# A minibinder against a PhoU domain-containing protein

The target is a PhoU domain-containing protein from a Candidatus Bathyarchaeota archaeon.

Target sequence: MTEELRKVLSEIQTSLCSVTVSMRRCIDNGLETNIDNMDHLGQSLIVLADRFRNQLKELKHTVLTITLIEAGVSIRGRVSKMKRRGVLSEDIVFFDEVYSFIKLIEDSIASGEYYKELVKIYRGKLSEDLHTRI

Starting binder sequence: SPGLSEREVRELLDFAEEEGGDALGDVVAEARDVVDDPDLSLDEKKFKVSSVLYGEAERLEAEAEENDSEDVMGYALLLYRIAWRIRKSAR

Predicted structure:
Amino acid sequence: MTEELRKVLSEIQTSLCSVTVSMRRCIDNGLETNIDNMDHLGQSLIVLADRFRNQLKELKHTVLTITLIEAGVSIRGRVSKMKRRGVLSEDIVFFDEVYSFIKLIEDSIASGEYYKELVKIYRGKLSEDLHTRI
Amino acid sequence: SPGLSEREVRELLDFAEEEGGDALGDVVAEARDVVDDPDLSLDEKKFKVSSVLYGEAERLEAEAEENDSEDVMGYALLLYRIAWRIRKSAR
């Protein structure tokens, strides 16, 4: 892994730590009173991805840009749904899963190969589910 | 798992097209044809869309491994995650 890639991934890791700490707090302290904060966290991930988009493309690491934008859009989409219909217990499950996903990236990003683990996890989930739902 | 509406499924496909551009255009078009089928229930649409995306994700993963392409692997991961979210939301 190049020094340039290591530096970029370290900067992103620092920002992800701030997001995961805040997201955990929003979930634990109640989604209803933290709905705007959660929306801001979703926006933060999109802004983070956009800030590093060109550098990540040059370093052949577009996987991280796509991953961060997808997570941010997912957060904001669920916030929009909660604003329309109110907060349900299933929303807590959703945000716990998003938190775990972002936390996995944060904890493994220094390796530079975190994306291979993610692909394996999601391929496995789908493969297992497809075989059990025939 | 929380139910996605048909509109939310379309929004996920729109996102995939926006991020993937030409690389994902064909698979997104195929998935949209499924969503647009008036004879399918929402759960049938979800199952079929997730299968379409999963198949393309496998192909992209194999291509990325063969060519050592992290960008193509990124598209595979995007499709796997979207497929999982849609599949998980079905009954």

Every structure and binding outcome here is a computed prediction, not a measurement.

## Helix 4 and its surroundings

Trial 1 changes the binder with W84->I and R85->L, and predicted binding drops sharply against the starting design, our initial reference. In helix 4, W84 lies across target Y122, K125, L126 and D129, while R85 forms a salt bridge with target E70 and a hydrogen bond with target S74. The variant cannot be placed reliably, and either loss could be responsible.

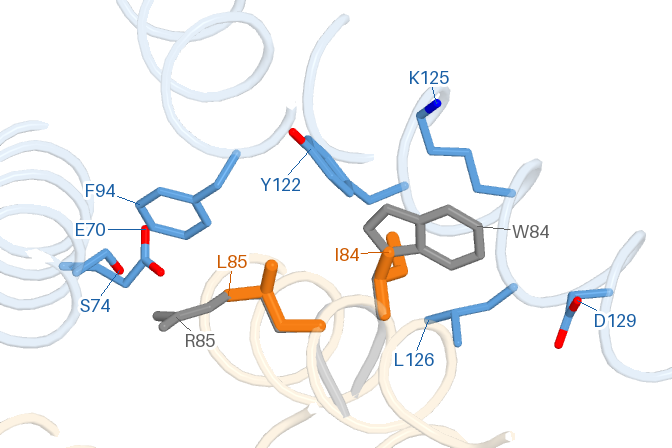
W84->I and R85->L near target E70, S74, Y122 and L126, with old side chains gray, new ones orange and target residues blue. Dashes in these pictures mark polar contacts in a single prediction; only those that persist from model to model count as bonds in the text.

In trial 2, the binder bearing P2->L and E61->S is predicted to underperform the reference badly. Loop residue P2 touches target E90, and E61, in helix 3, meets target V119 and pairs with target R123. Serine lacks the reach and charge for that pairing, which may be why no dependable pose emerges.

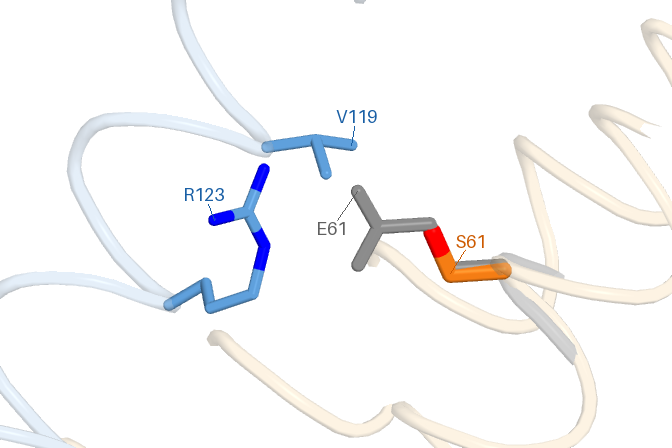
E61->S beside target V119 and R123.

For trial 3, A83->F with R85->A, the computed result is a large loss, with no trustworthy pose. A83 sits against target L126, where a ring may not fit, but the polar contacts of R85 go too.

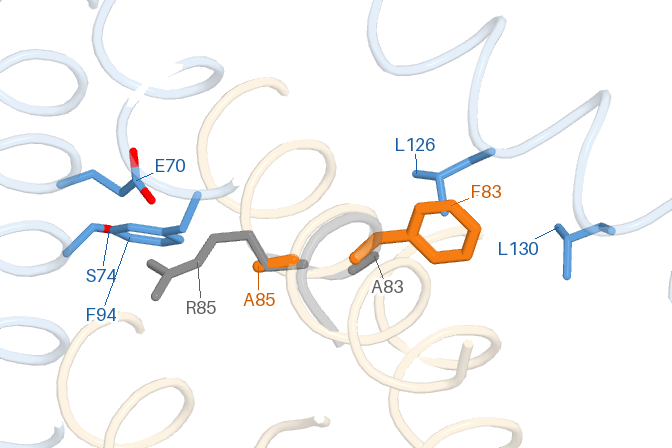
A83->F and R85->A near target E70, S74, L126 and L130.

Trial 4, Y80->W, gives what seems in the model a much weaker binder. Y80 rests on target V119, R123 and L126. The variant finds no convincing placement, which suggests that the larger indole fits this surface poorly.

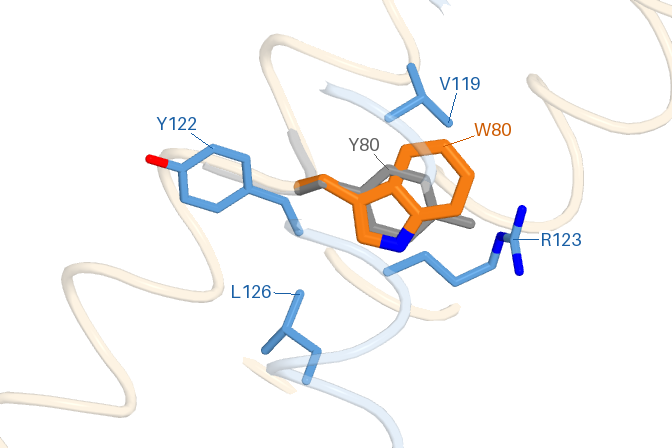
Y80->W among target V119, Y122, R123 and L126.

## Around target H61, V63 and Y115

With E19->A and G74->L, the binder of trial 5 should bind far more avidly than the reference. G74 only grazes target V63, whereas leucine reaches target H61 and Y115, adding nonpolar contact and a residue better suited to a helix. In helix 1, position 19 gives up a marginal contact with target I66. Binder D71 also gains a salt bridge to target K60, while binder K88 loses one to target E97. The leucine is the likelier cause, and both changes enter the new reference.

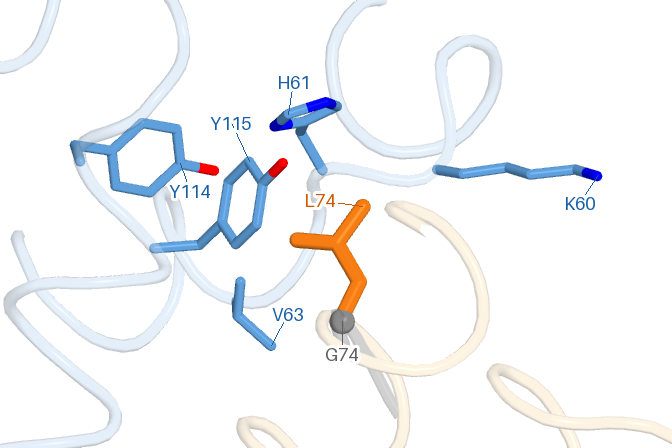
G74->L beside target K60, H61, V63 and Y115.

Trial 6 makes L78->Y and W84->D, and modelled binding falls steeply. Tyrosine keeps the contact with target V63 and adds target I66. Aspartate, however, loses target K125 and D129, and the pose shifts. A short acid is plausibly a poor substitute for a broad ring here.

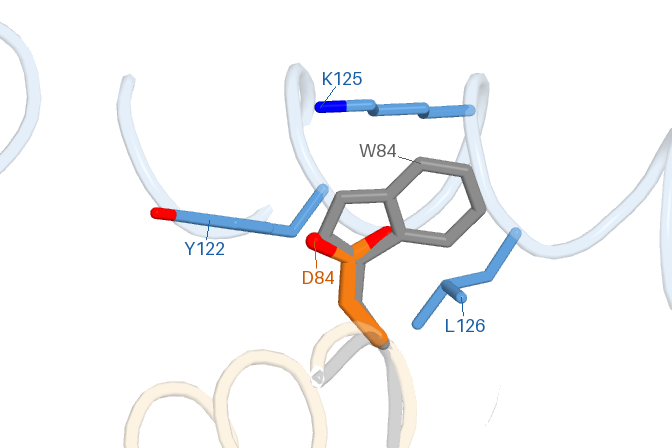
W84->D beside target Y122, K125 and L126.

The trial 7 binder, bearing L74->D and L77->A, is predicted to fall far short of the reference. L77 nestles among target V63, Y115, L118 and V119. Shrinking it while putting a charge at 74 strips the hydrophobic middle of the interface, which may explain the lack of a credible pose.

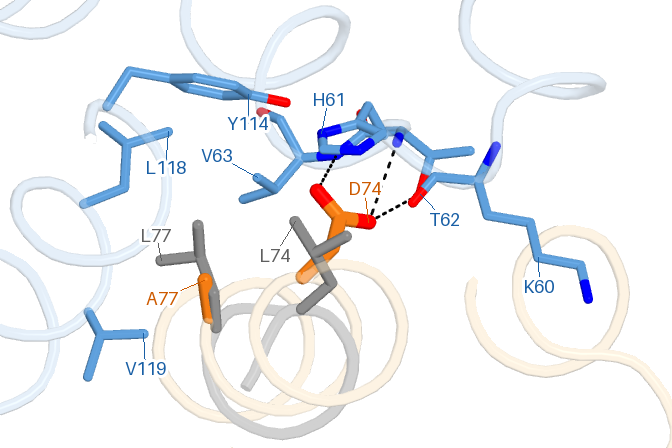
L74->D and L77->A near target H61, V63, L118 and V119.

For L77->M with R91->E, trial 8 computes a heavy loss. Methionine keeps the leucine's partners and adds target Y122, but binder R81 loses target I66 and T67. At the binder's tail, glutamate gives up the salt bridge R91 makes with target D129. The two effects cannot be separated.

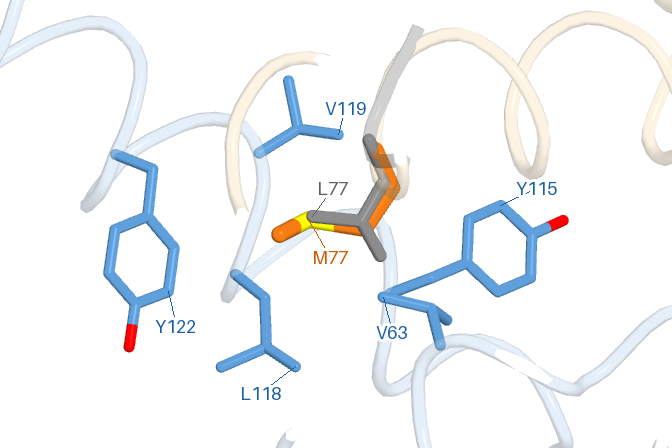
L77->M among target V63, Y115, L118, V119 and Y122.

Trial 9, E70->L, appears in the model to be a weaker binder. Binder E70 hydrogen-bonds to target H61 and leans on target Y115. Leucine cannot make that bond and meets target M1 and Y114 instead, while binder D71 loses its salt bridge to target K60. The polar contacts seem worth more than the new packing.

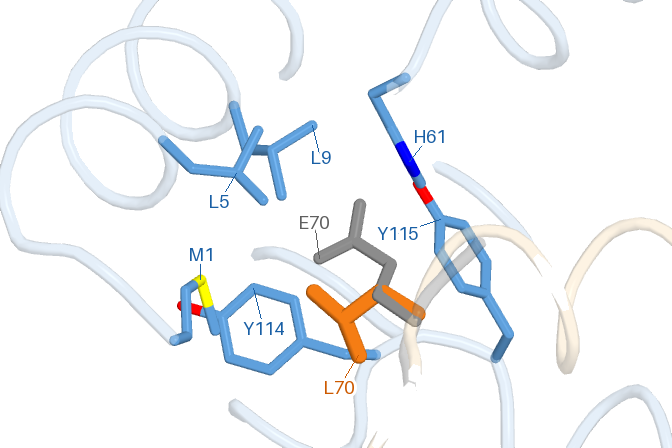
E70->L near target M1, H61, Y114 and Y115.

With L74->A alone, the trial 10 binder is expected to bind far less avidly than the reference. Alanine touches target V63 and Y115 but no longer reaches target H61, and neighbouring binder E70 and D71 lose their polar contacts. This isolates the value of L74, whose bulk appears to steady the whole patch.

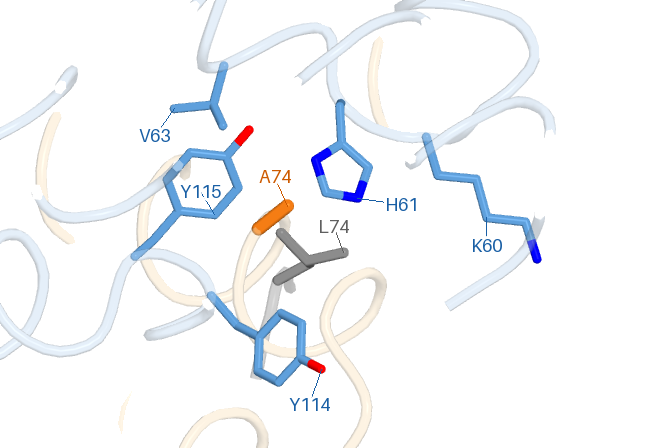
L74->A beside target H61, V63 and Y115.

## The flanks of the site

Trial 11 brings F47->H and R85->H, and predicted binding stays about level, so the reference is unchanged. Position 47, in helix 3, loses its contact with target R133, and the salt bridge from 85 to target E70 dwindles to a glancing touch. Neither contact looks essential in this design.

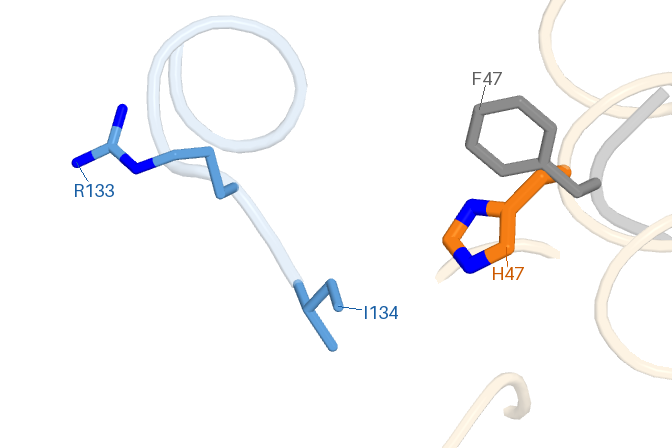
F47->H near target R133 and I134.

In trial 12, the binder bearing E70->F and R85->H fares much worse than the reference in the prediction and has no reliable pose. Since R85->H was tolerated in the previous pair, suspicion falls on the phenylalanine, which cannot hydrogen-bond to target H61.

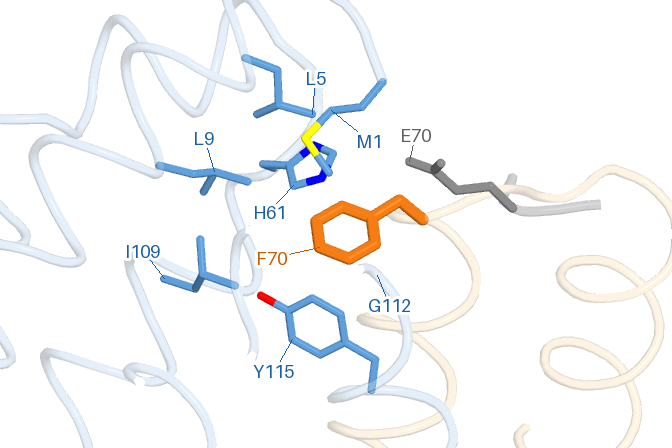
E70->F near target M1, L5, H61 and Y115.

For trial 13, A83->M, the modelled result is a large loss. The longer side chain does not hold alanine's contact with target L126, and binder E61 and Y80 both come away from target V119. As with phenylalanine earlier, extra bulk here probably prevents the helices from sitting close.

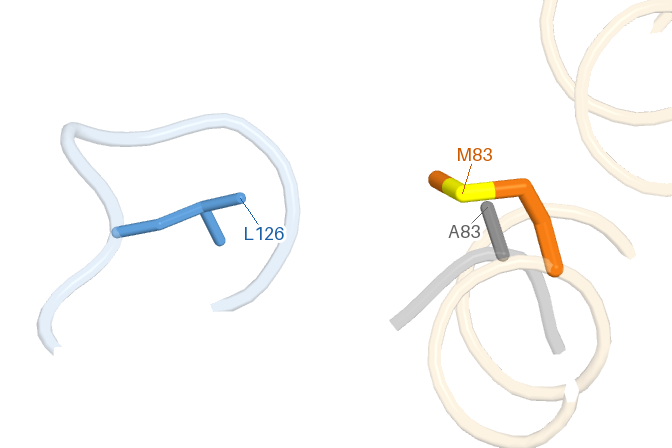
A83->M beside target L126.

Trial 14 combines E18->N and L77->Q and looks, computationally, like a far weaker binder, without a dependable pose. E18, in helix 1, only brushes target K57, so the likelier cause is putting a polar amide into the hydrophobic patch that L77 occupies.

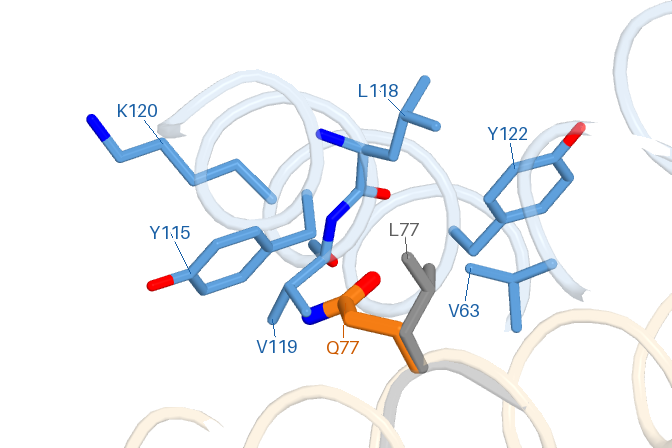
L77->Q among target V63, Y115, L118 and V119.

With E70->Y, the trial 15 binder should bind much less avidly than the reference. Like leucine, tyrosine trades target H61 and Y115 for target M1 and Y114. Binder L74 also loses target H61, and binder D71 its salt bridge. Even a ring with a hydroxyl apparently cannot stand in for the carboxylate.

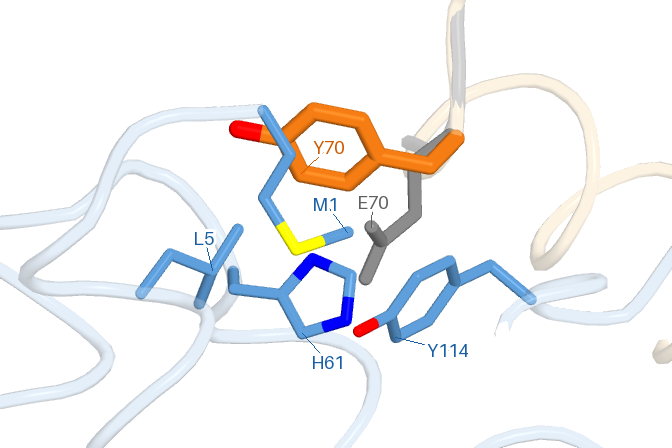
E70->Y near target M1, L5, H61 and Y114.

Trial 16 introduces Y80->Q and R87->D, and computed binding drops a long way. Glutamine keeps target L126 but loses target V119 and R123. The charge reversal at 87 swaps a salt bridge with target D129 for one with target R133, removing a like-charge approach. The pose shifts, though, and the new pairing does not appear to repay the lost contacts.

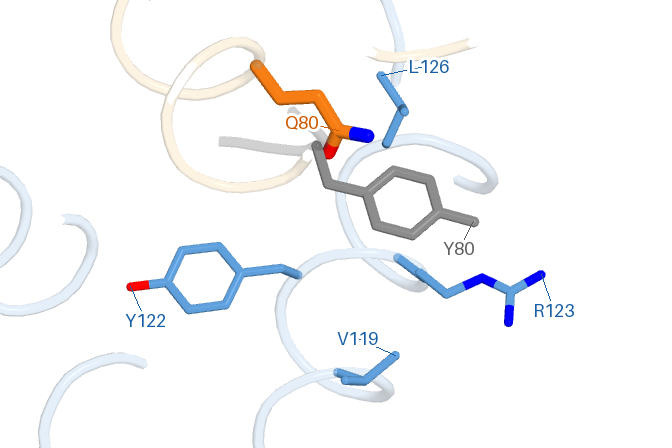
Y80->Q beside target V119, Y122, R123 and L126.

## Around target T62 and T67

In trial 17, the binder bearing A19->E and F47->R is predicted to outperform the reference, and replaces it. The restored glutamate now touches and hydrogen-bonds to target T62, which alanine could not bond to. Arginine at 47 drops the contact with target R133 and makes no lasting new one. The contacts point to E19, although neither change is tested alone.

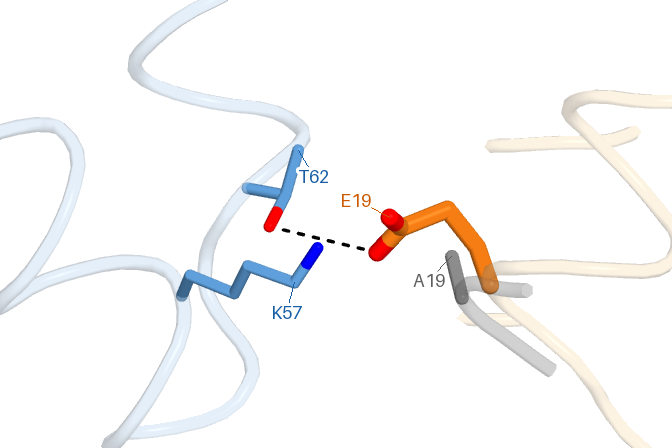
A19->E near target K57 and T62.

For S50->D with L77->Y, trial 18 predicts a large loss. In helix 3, position 50 goes from grazing target L126 to a salt bridge with target R133. Tyrosine at 77 gains target Y122 and a hydrogen bond to target T67 but loses target Y115, and binder R81 leaves target I66. The ring may fit less well than leucine, but the contacts do not clearly explain so large a drop.

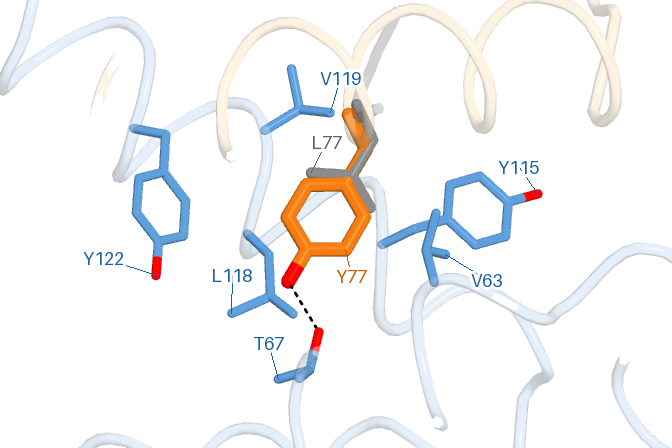
L77->Y among target V63, T67, Y115, L118 and Y122.

Trial 19, R81->Q, is seemingly a stronger binder in the model and becomes the reference. Glutamine gives up the salt bridge to target E70, keeps target I66 and Y122, and hydrogen-bonds to target T67 and the backbone of target V63. A shorter, neutral amide probably suits this partly nonpolar spot better. Binder E19 also gains a salt bridge to target K57, and binder Y80 reaches target Y122.

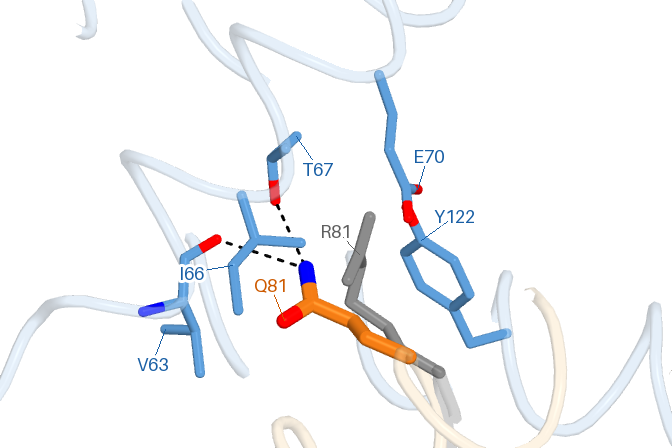
R81->Q among target V63, I66, T67, E70 and Y122.

## What the target wants from a binder

The best design overall carries F47->R, G74->L and R81->Q. It is predicted to bind far better than the start, with a confidently modelled interface.

Final binder sequence: SPGLSEREVRELLDFAEEEGGDALGDVVAEARDVVDDPDLSLDEKKRKVSSVLYGEAERLEAEAEENDSEDVMLYALLLYQIAWRIRKSAR

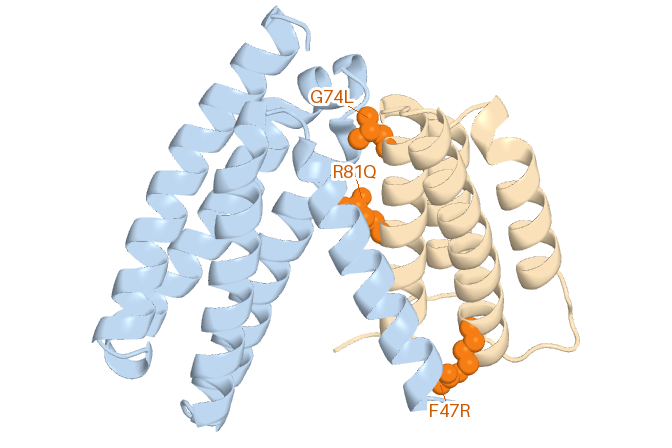
The final complex, with the target pale blue, the binder pale orange and side chains that differ from the start as orange spheres.

The predictions favor a closely fitted hydrophobic face on binder helix 4. They want leucine at 74 against target H61 and Y115, tyrosine at 80 over target V119 to L126, and a small alanine at 83. Leucine at 77 and tryptophan at 84 also look important, though they were only replaced alongside other changes.

Around that face they favor well-placed polar groups: binder E70 for target H61, binder Q81 for target V63 and T67, and probably binder E19 for target K57 and T62 and binder E61 for target R123. Binder positions 47 and 85 appear more forgiving.

They argue against hydrophobic or aromatic residues at binder position 70, bulk at 83, a larger ring at 80, and small or polar replacements for the central leucines. An added salt bridge is no guarantee of predicted gain, since both variants that form one with target R133 lose heavily.